Substitutions in a minibinder against TonB

The target is the energy transducer TonB from Xanthomonadaceae, possibly a single domain of it: MGPPDPPPTAARGGQVGINEISDELVAGQRMVLADTESFIPPLDDEGNQAPVYPSSLLGKALPPSVICLRVVVGADGRVPSSTPLEQPPLCPAQASLDPLMLQAARSAVATWRFEPGLRCLFPDVETKRTTYGSCGESPSRAEPVTLTYRFVFEQRDGKGTVRIGGGE

The starting binder has 73 residues: KYTKEELEIKRQLLGYLFNYIYAKVGSNPTKEEFKKLFDEGYKEFKEEYGDKVLPEWYDDLKKDLSHLFFPFD

Computed backbone of the complex, before any changes:
């Protein structure tokens, strides 16, 4: 949920949530930002590691495999939960997932750390506008954010790698 | 690994870039729109903050925001 300048989509009346993920914060509701509020996404810690390709699968010459996770980043910057996301064709059905790859992805994200997502609380819209919604000296509140990650597990020359979607 | 000041400026840059892109094109930019607007916002922030913007942040934050806007790539 960022600061929305675009008009809302019809029938919802609210702000368009970032990556549809923010509508899972509390009871599945979208984050709604007042005109004097903005959203700062969680900031990834440099020490966060990609999932490790399961070594027991390397002898099998498997094709590329995709694991999608909804990853909850808590207000404390930790990851208390992750769940498979099924969204064909880009995110395969949960029943088709290799359990070792799923475990590798979930184990990796469980160790991740973030600066938490923030809701910025501006005194007025002019202050928000002049900073493009970056909090600056304005108060902020940490909030849980659910992010989507797509992991592609690949083998090349007998070595396994895991690529994270959106990283080019 | 970052000082408190560095971490705070990095978070401000992240927020600035996110809101810059979101304000202009919403939650579903094309890849071309994302690249262009990221570079525009980065340039504007760097003009204001100068050497306080560490050079490795360009690639780091581009990756972070790419995961946010294009999670299925």
């Amino acid at each position: 949920m960022g600061p929305p300048d675009p008009p809302p989509t019809a029938a919802r009346g609210g702000q368009v949530g970032i990556n549809e993920i923010s509508d899972e914060l509390v009871a599945g509701q979208r984050m709604v930002l007042a005109d004097t509020e903005s959203f700062i996404p969680p900031l990834d810690d440099e020490g966060n590691q990609a999932p490790v390709y399961p070594s027991s699968l390397l002898g099998k010459a498997l094709p590329p495999s995709v694991i999608c996770l909804r990853v909850v980043v808590g207000a404390d910057g930790r990851v208390p939960s992750s769940t498979p996301l099924e969204q064909p064709p880009l995110c395969p059905a949960q029943a088709s997932l290799d359990p070792l790859m799923l475990q590798a992805a979930r184990s990796a994200v469980a160790t991740w750390r973030f600066e938490p997502g923030l809701r910025c609380l501006f005194p007025d819209v002019e202050t928000k506008r002049t900073t493009y919604g970056s909090c600056g000296e304005s108060p902020s509140r940490a909030e849980p954010v659910t992010l989507t990650y797509r992991f592609v597990f690949e083998q090349r020359d007998g070595k396994g790698t895991v690529r994270i979607g959106g990283g080019e | 690994k970052y000082t408190k000041e560095e971490l705070e400026i990095k978070r401000q840059l992240l927020g600035y870039l996110f809101n810059y892109i979101y304000a202009k094109v919403g939650s579903n930019p094309t890849k071309e729109e994302f690249k262009k607007l990221f570079d525009e916002g980065y340039k504007e922030f760097k003009e204001e903050y100068g050497d306080k913007v560490l050079p490795e942040w360009y690639d780091d934050l581009k990756k972070d925001l790419s995961h946010l806007f294009f999670p299925f790539d």

The binder's first helix lies along target Phe39, Pro41 and Leu43, and also reaches Glu115 and Tyr132. Its third helix and tail meet the target strand at Thr148 and Tyr149 and the loop around Leu85. All structures and outcomes here are computed predictions, with nothing measured in a lab. Each design is compared with the parent, meaning the best design so far.

1. For Phe18 to Met with Asp60 to Leu, predicted binding is lower. In helix 1, Met18 keeps the ring's contacts with target Phe39 and Pro41 but loses target Ile18. In helix 3, Leu60 gains contact with target Glu46, an unpromising partner for a greasy side chain. The binder shifts, and neither substitution is kept.

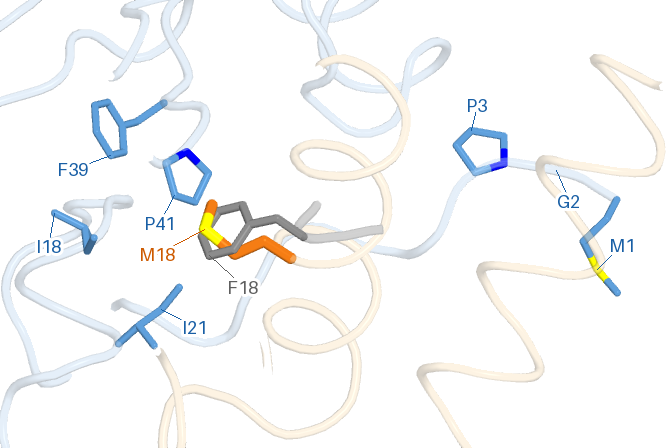
Phe18 to Met near target Ile18, Phe39 and Pro41, with the old side chain gray, the new one orange and target residues blue. In every panel, a dashed line is a polar contact in that particular model; the text follows the consensus of the predictions, so the two can differ.

2. Carrying Phe18 to Met and Asp73 to Thr, the modelled complex appears about as stable as the parent's. Met18 again loses target Ile18, while the loosely engaged last residue gains a backbone hydrogen bond to target Arg163. This suggests Leu60 is the problem in design 1, unless Thr73 masks a cost of Met18. The parent stays.

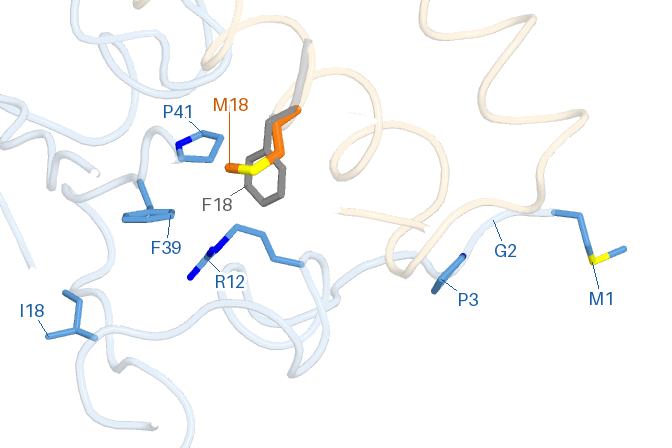
Phe18 to Met with target Arg12, Ile18, Phe39 and Pro41.

3. With Arg11 to Val and Tyr20 to Phe, both in helix 1, predicted binding drops sharply. Arg11 forms a salt bridge with target Glu115, hydrogen-bonds to the Pro116 backbone and rests against Leu118. Short, nonpolar Val11 reaches only target Ile40, Phe20 loses the contact with target Tyr132, and the binder docks differently. Either loss could contribute, and both substitutions are discarded.

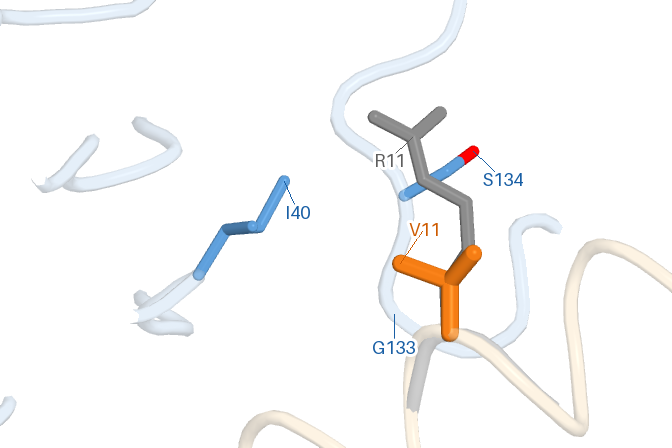
Arg11 to Val near target Ile40, Gly133 and Ser134, with the parent overlaid on the new pose.

4. His67 to Arg is a predicted improvement. This helix 3 residue still lies against target Tyr149, Ile164 and Gly166, but gives up a hydrogen bond to the Gly165 backbone. A longer, flexible side chain may fit better, though the contacts don't explain the gain. This becomes the parent.

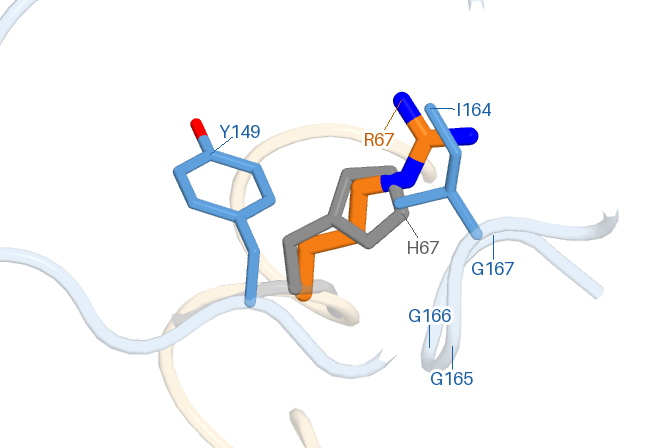
His67 to Arg beside target Tyr149 and Ile164 through Gly167.

5. For Asp73 to Gln, the computed result is rough parity with the parent. The terminal residue trades its backbone hydrogen bond to target Arg163 for one to Gly167, and binder Phe72 leaves target Thr148 as the pose shifts. Backbone bonds need no particular side chain, which may explain the tolerance. Asp73 stays.

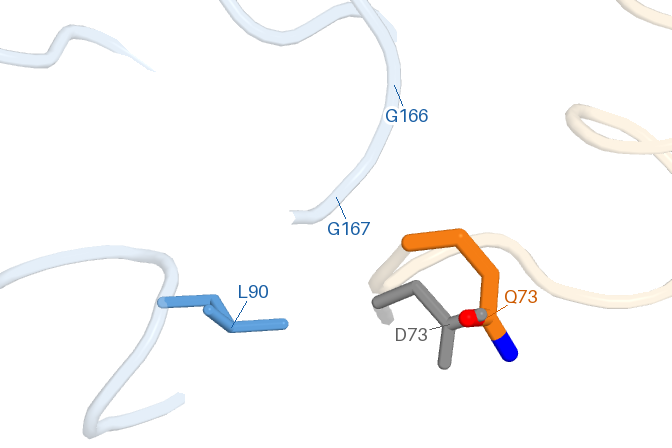
Asp73 to Gln near target Leu90, Gly166 and Gly167, with the parent overlaid on the new pose.

6. With Tyr2 to Arg and Asp73 to Thr, the modelled interaction is essentially unaffected. Near the N-terminus, Arg2 adds a salt bridge to the existing contact with target Glu46, while Thr73 loses the bond to target Arg163. The binder shifts, and gains and losses may cancel. Neither substitution is kept.

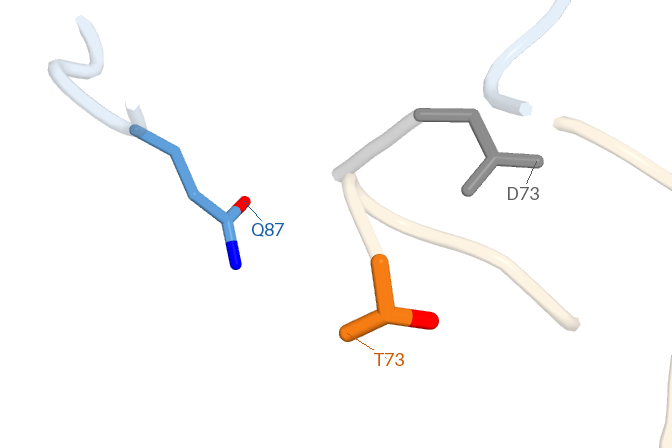
Asp73 to Thr near target Gln87, with the parent overlaid on the new pose.

7. For Lys24 to Ala with Glu33 to Ala, predicted binding is lower. These positions, in helices 1 and 2, have no lasting target contact before or after, so direct contacts cannot explain the loss or the shifted pose. The parent stands.

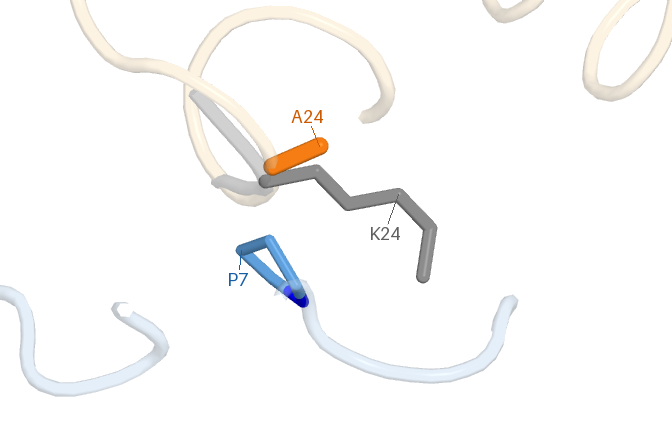
Lys24 to Ala with target Pro7, the parent overlaid on the new pose.

8. Carrying Arg11 to Tyr and Leu68 to Val, the modelled complex appears less stable than the parent's. Tyr11 retains target Leu118 and the Pro116 backbone bond but cannot form the Glu115 salt bridge. In helix 3, the smaller Val68 still touches target Ile18 and Pro41. The missing charge is a plausible cause, consistent with design 3, though not isolated. Both are dropped.

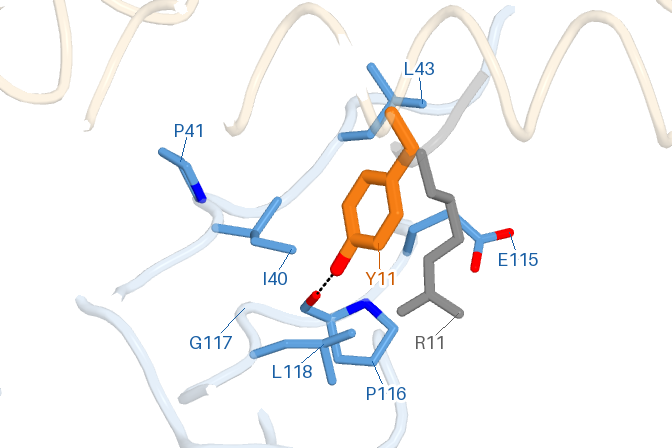
Arg11 to Tyr among target Ile40, Leu43, Glu115, Pro116 and Leu118.

9. With Tyr2 to His and Asn19 to Phe, predicted binding falls steeply. His2 stays with target Glu46, now through a hydrogen bond. In helix 1, Phe19 cannot reproduce asparagine's bond to the target Phe39 backbone and leans on Lys128 instead. A bulky ring at a polar spot may be what displaces the binder. Neither is kept.

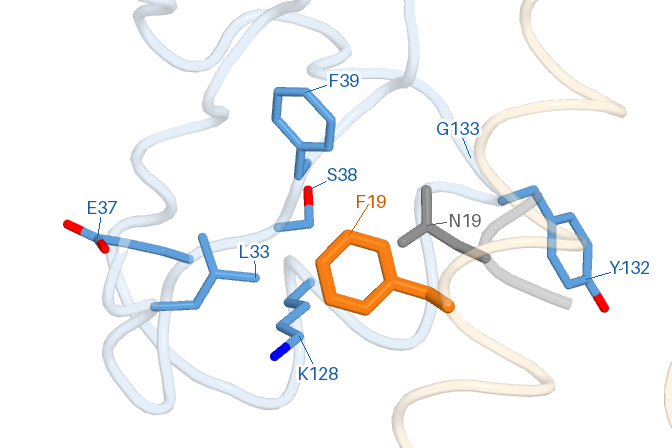
Asn19 to Phe near target Ser38, Phe39 and Lys128.

10. Gly15 to Ile with Asp64 to Asn is a large predicted setback. Where Gly15 in helix 1 only grazes the target, Ile15 presses against its Ile40 and Gly133. Binder Lys10 loses target Leu43, and binder Arg11 loses its bond to target Pro116, suggesting the added bulk wedges the helix away. Asn64 in helix 3 removes a like charge near target Asp44, but any benefit is hidden. Both are discarded.

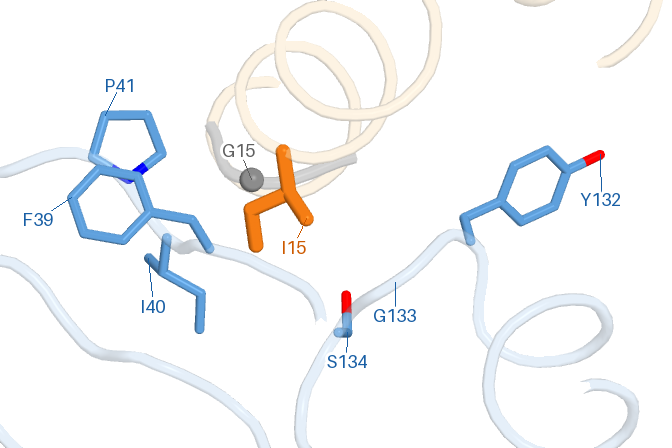
Gly15 to Ile beside target Ile40, Pro41, Gly133 and Ser134.

11. For Lys1 to His with Phe72 to Tyr, the computed result is a gain over the parent. Lys1 only brushes target Asp45, whereas His1 makes a backbone hydrogen bond to target Glu46. In the tail, the more polar Tyr72 keeps target Leu85 and picks up Gln87, leaving partners including Leu90, Thr148 and Arg150 as the pose shifts. Either end could be responsible, and both carry forward.

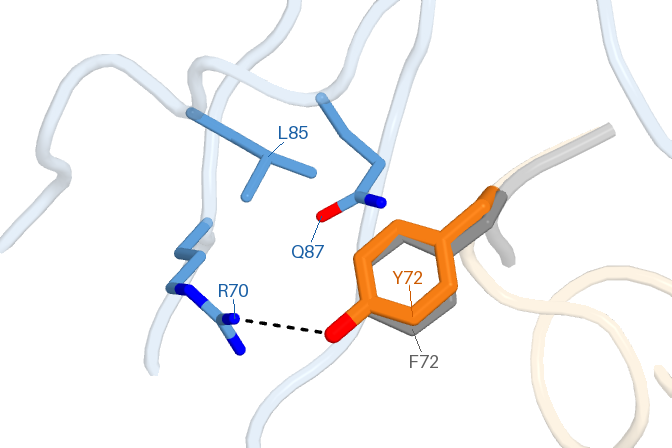
Phe72 to Tyr near target Arg70, Leu85 and Gln87, with the parent overlaid on the new pose.

12. With Ser27 to Asn and Tyr49 to Phe, the modelled interaction benefits. In the loop after helix 1, Ser27 hardly reaches target Met31. The longer Asn27 hydrogen-bonds to that residue's backbone and lies along target Gly28 through Met31. Phe49 in helix 2 preserves the contact with target Tyr132. Asn27 looks the likelier contributor, but is not tested alone. Both join the parent.

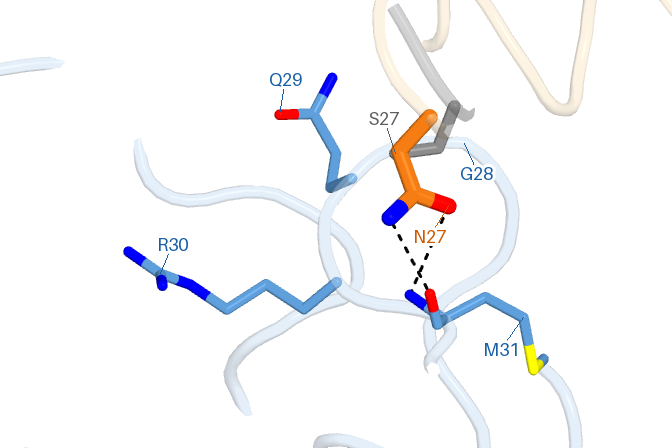
Ser27 to Asn along target Gly28, Gln29, Arg30 and Met31.

13. For Asn19 to Ser with Phe69 to Ser, predicted binding is much lower. Ser19 loses target Ser38 and the Phe39 backbone bond, perhaps because it is too short. Position 69 in helix 3 only skims the target either way, though its ring may support the binder's fold. As the pose shifts, binder Tyr2 and Tyr22 also lose hydrogen bonds. The parent stays.

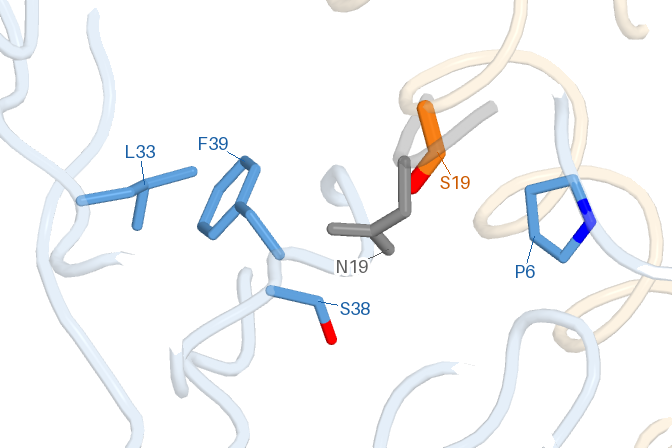
Asn19 to Ser with target Pro6, Leu33, Ser38 and Phe39.

14. Carrying Tyr16 to Phe and Asn19 to Asp, the modelled complex appears about as stable as the parent's. Phe16 in helix 1 still meets target Tyr132, so the hydroxyl seems dispensable. Asp19 loses the bond to target Phe39 but forms a salt bridge with Lys128. Unlike Phe or Ser, it finds a replacement polar partner, which may compensate. Neither is kept.

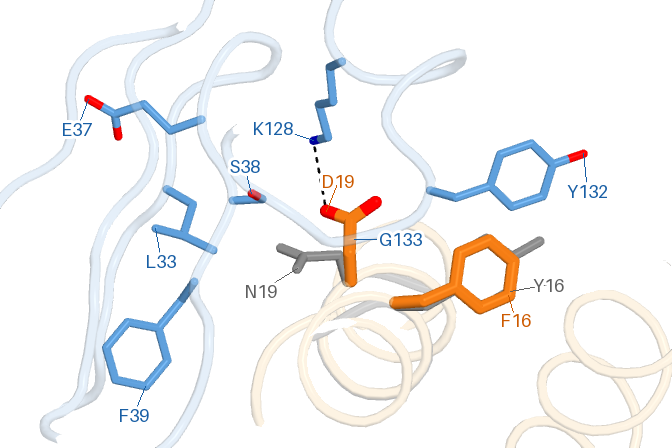
Asn19 to Asp and Tyr16 to Phe near target Phe39, Lys128 and Tyr132.

15. With Tyr2 to Asn and Gln12 to Ile, predicted binding drops. Asn2 remains hydrogen-bonded to target Glu46. In helix 1, Gln12 bonds to the backbone of target Thr131 and Tyr132, whereas nonpolar Ile12 merely touches target Gly133. Those lost bonds are the likelier cause, and the parent is retained.

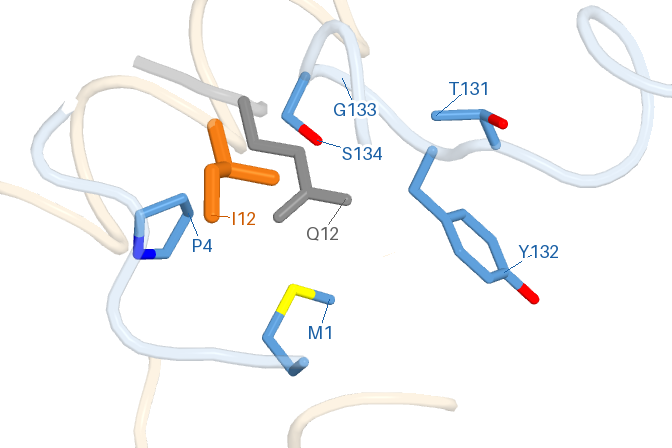
Gln12 to Ile beside target Thr131 through Ser134.

The best overall is design 12, predicted to bind far better than the start. It carries Lys1 to His, Ser27 to Asn, Tyr49 to Phe, His67 to Arg and Phe72 to Tyr: HYTKEELEIKRQLLGYLFNYIYAKVGNNPTKEEFKKLFDEGYKEFKEEFGDKVLPEWYDDLKKDLSRLFFPYD

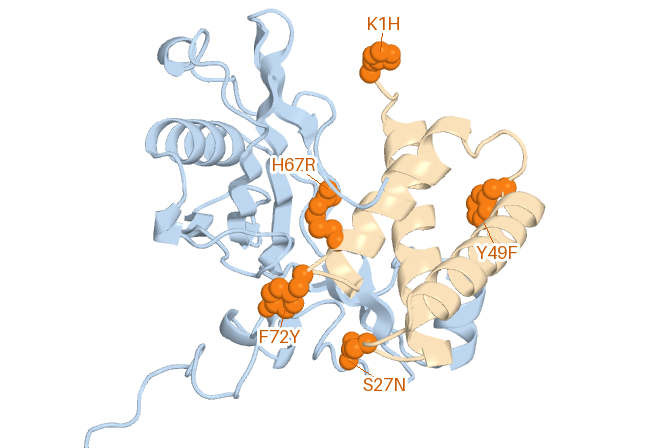
The final complex, with the target pale blue, the binder pale orange and side chains that differ from the start as orange spheres.

The predictions favor a binder that satisfies this target's exposed backbone, although paired substitutions make most assignments tentative. Helix 1 carries much of the interface: Arg11 pairs with target Glu115, Gln12 bonds to target backbone, and position 19 suits Asn or Asp. Binder Leu14 and Phe18 supply hydrophobic packing around target Pro41, while aromatic rings at binder positions 16 and 49 meet target Tyr132.

Elsewhere, the models favor Arg67 against target Tyr149, Asn27 along the target's Met31 loop, and Tyr72 by target Leu85 and Gln87. Binder positions 2 and 73 seem tolerant. The predictions argue against bulk at Gly15, losing the charge at 11, a nonpolar residue at 12, Phe or Ser at 19, and assuming that residues without target contacts are free to change.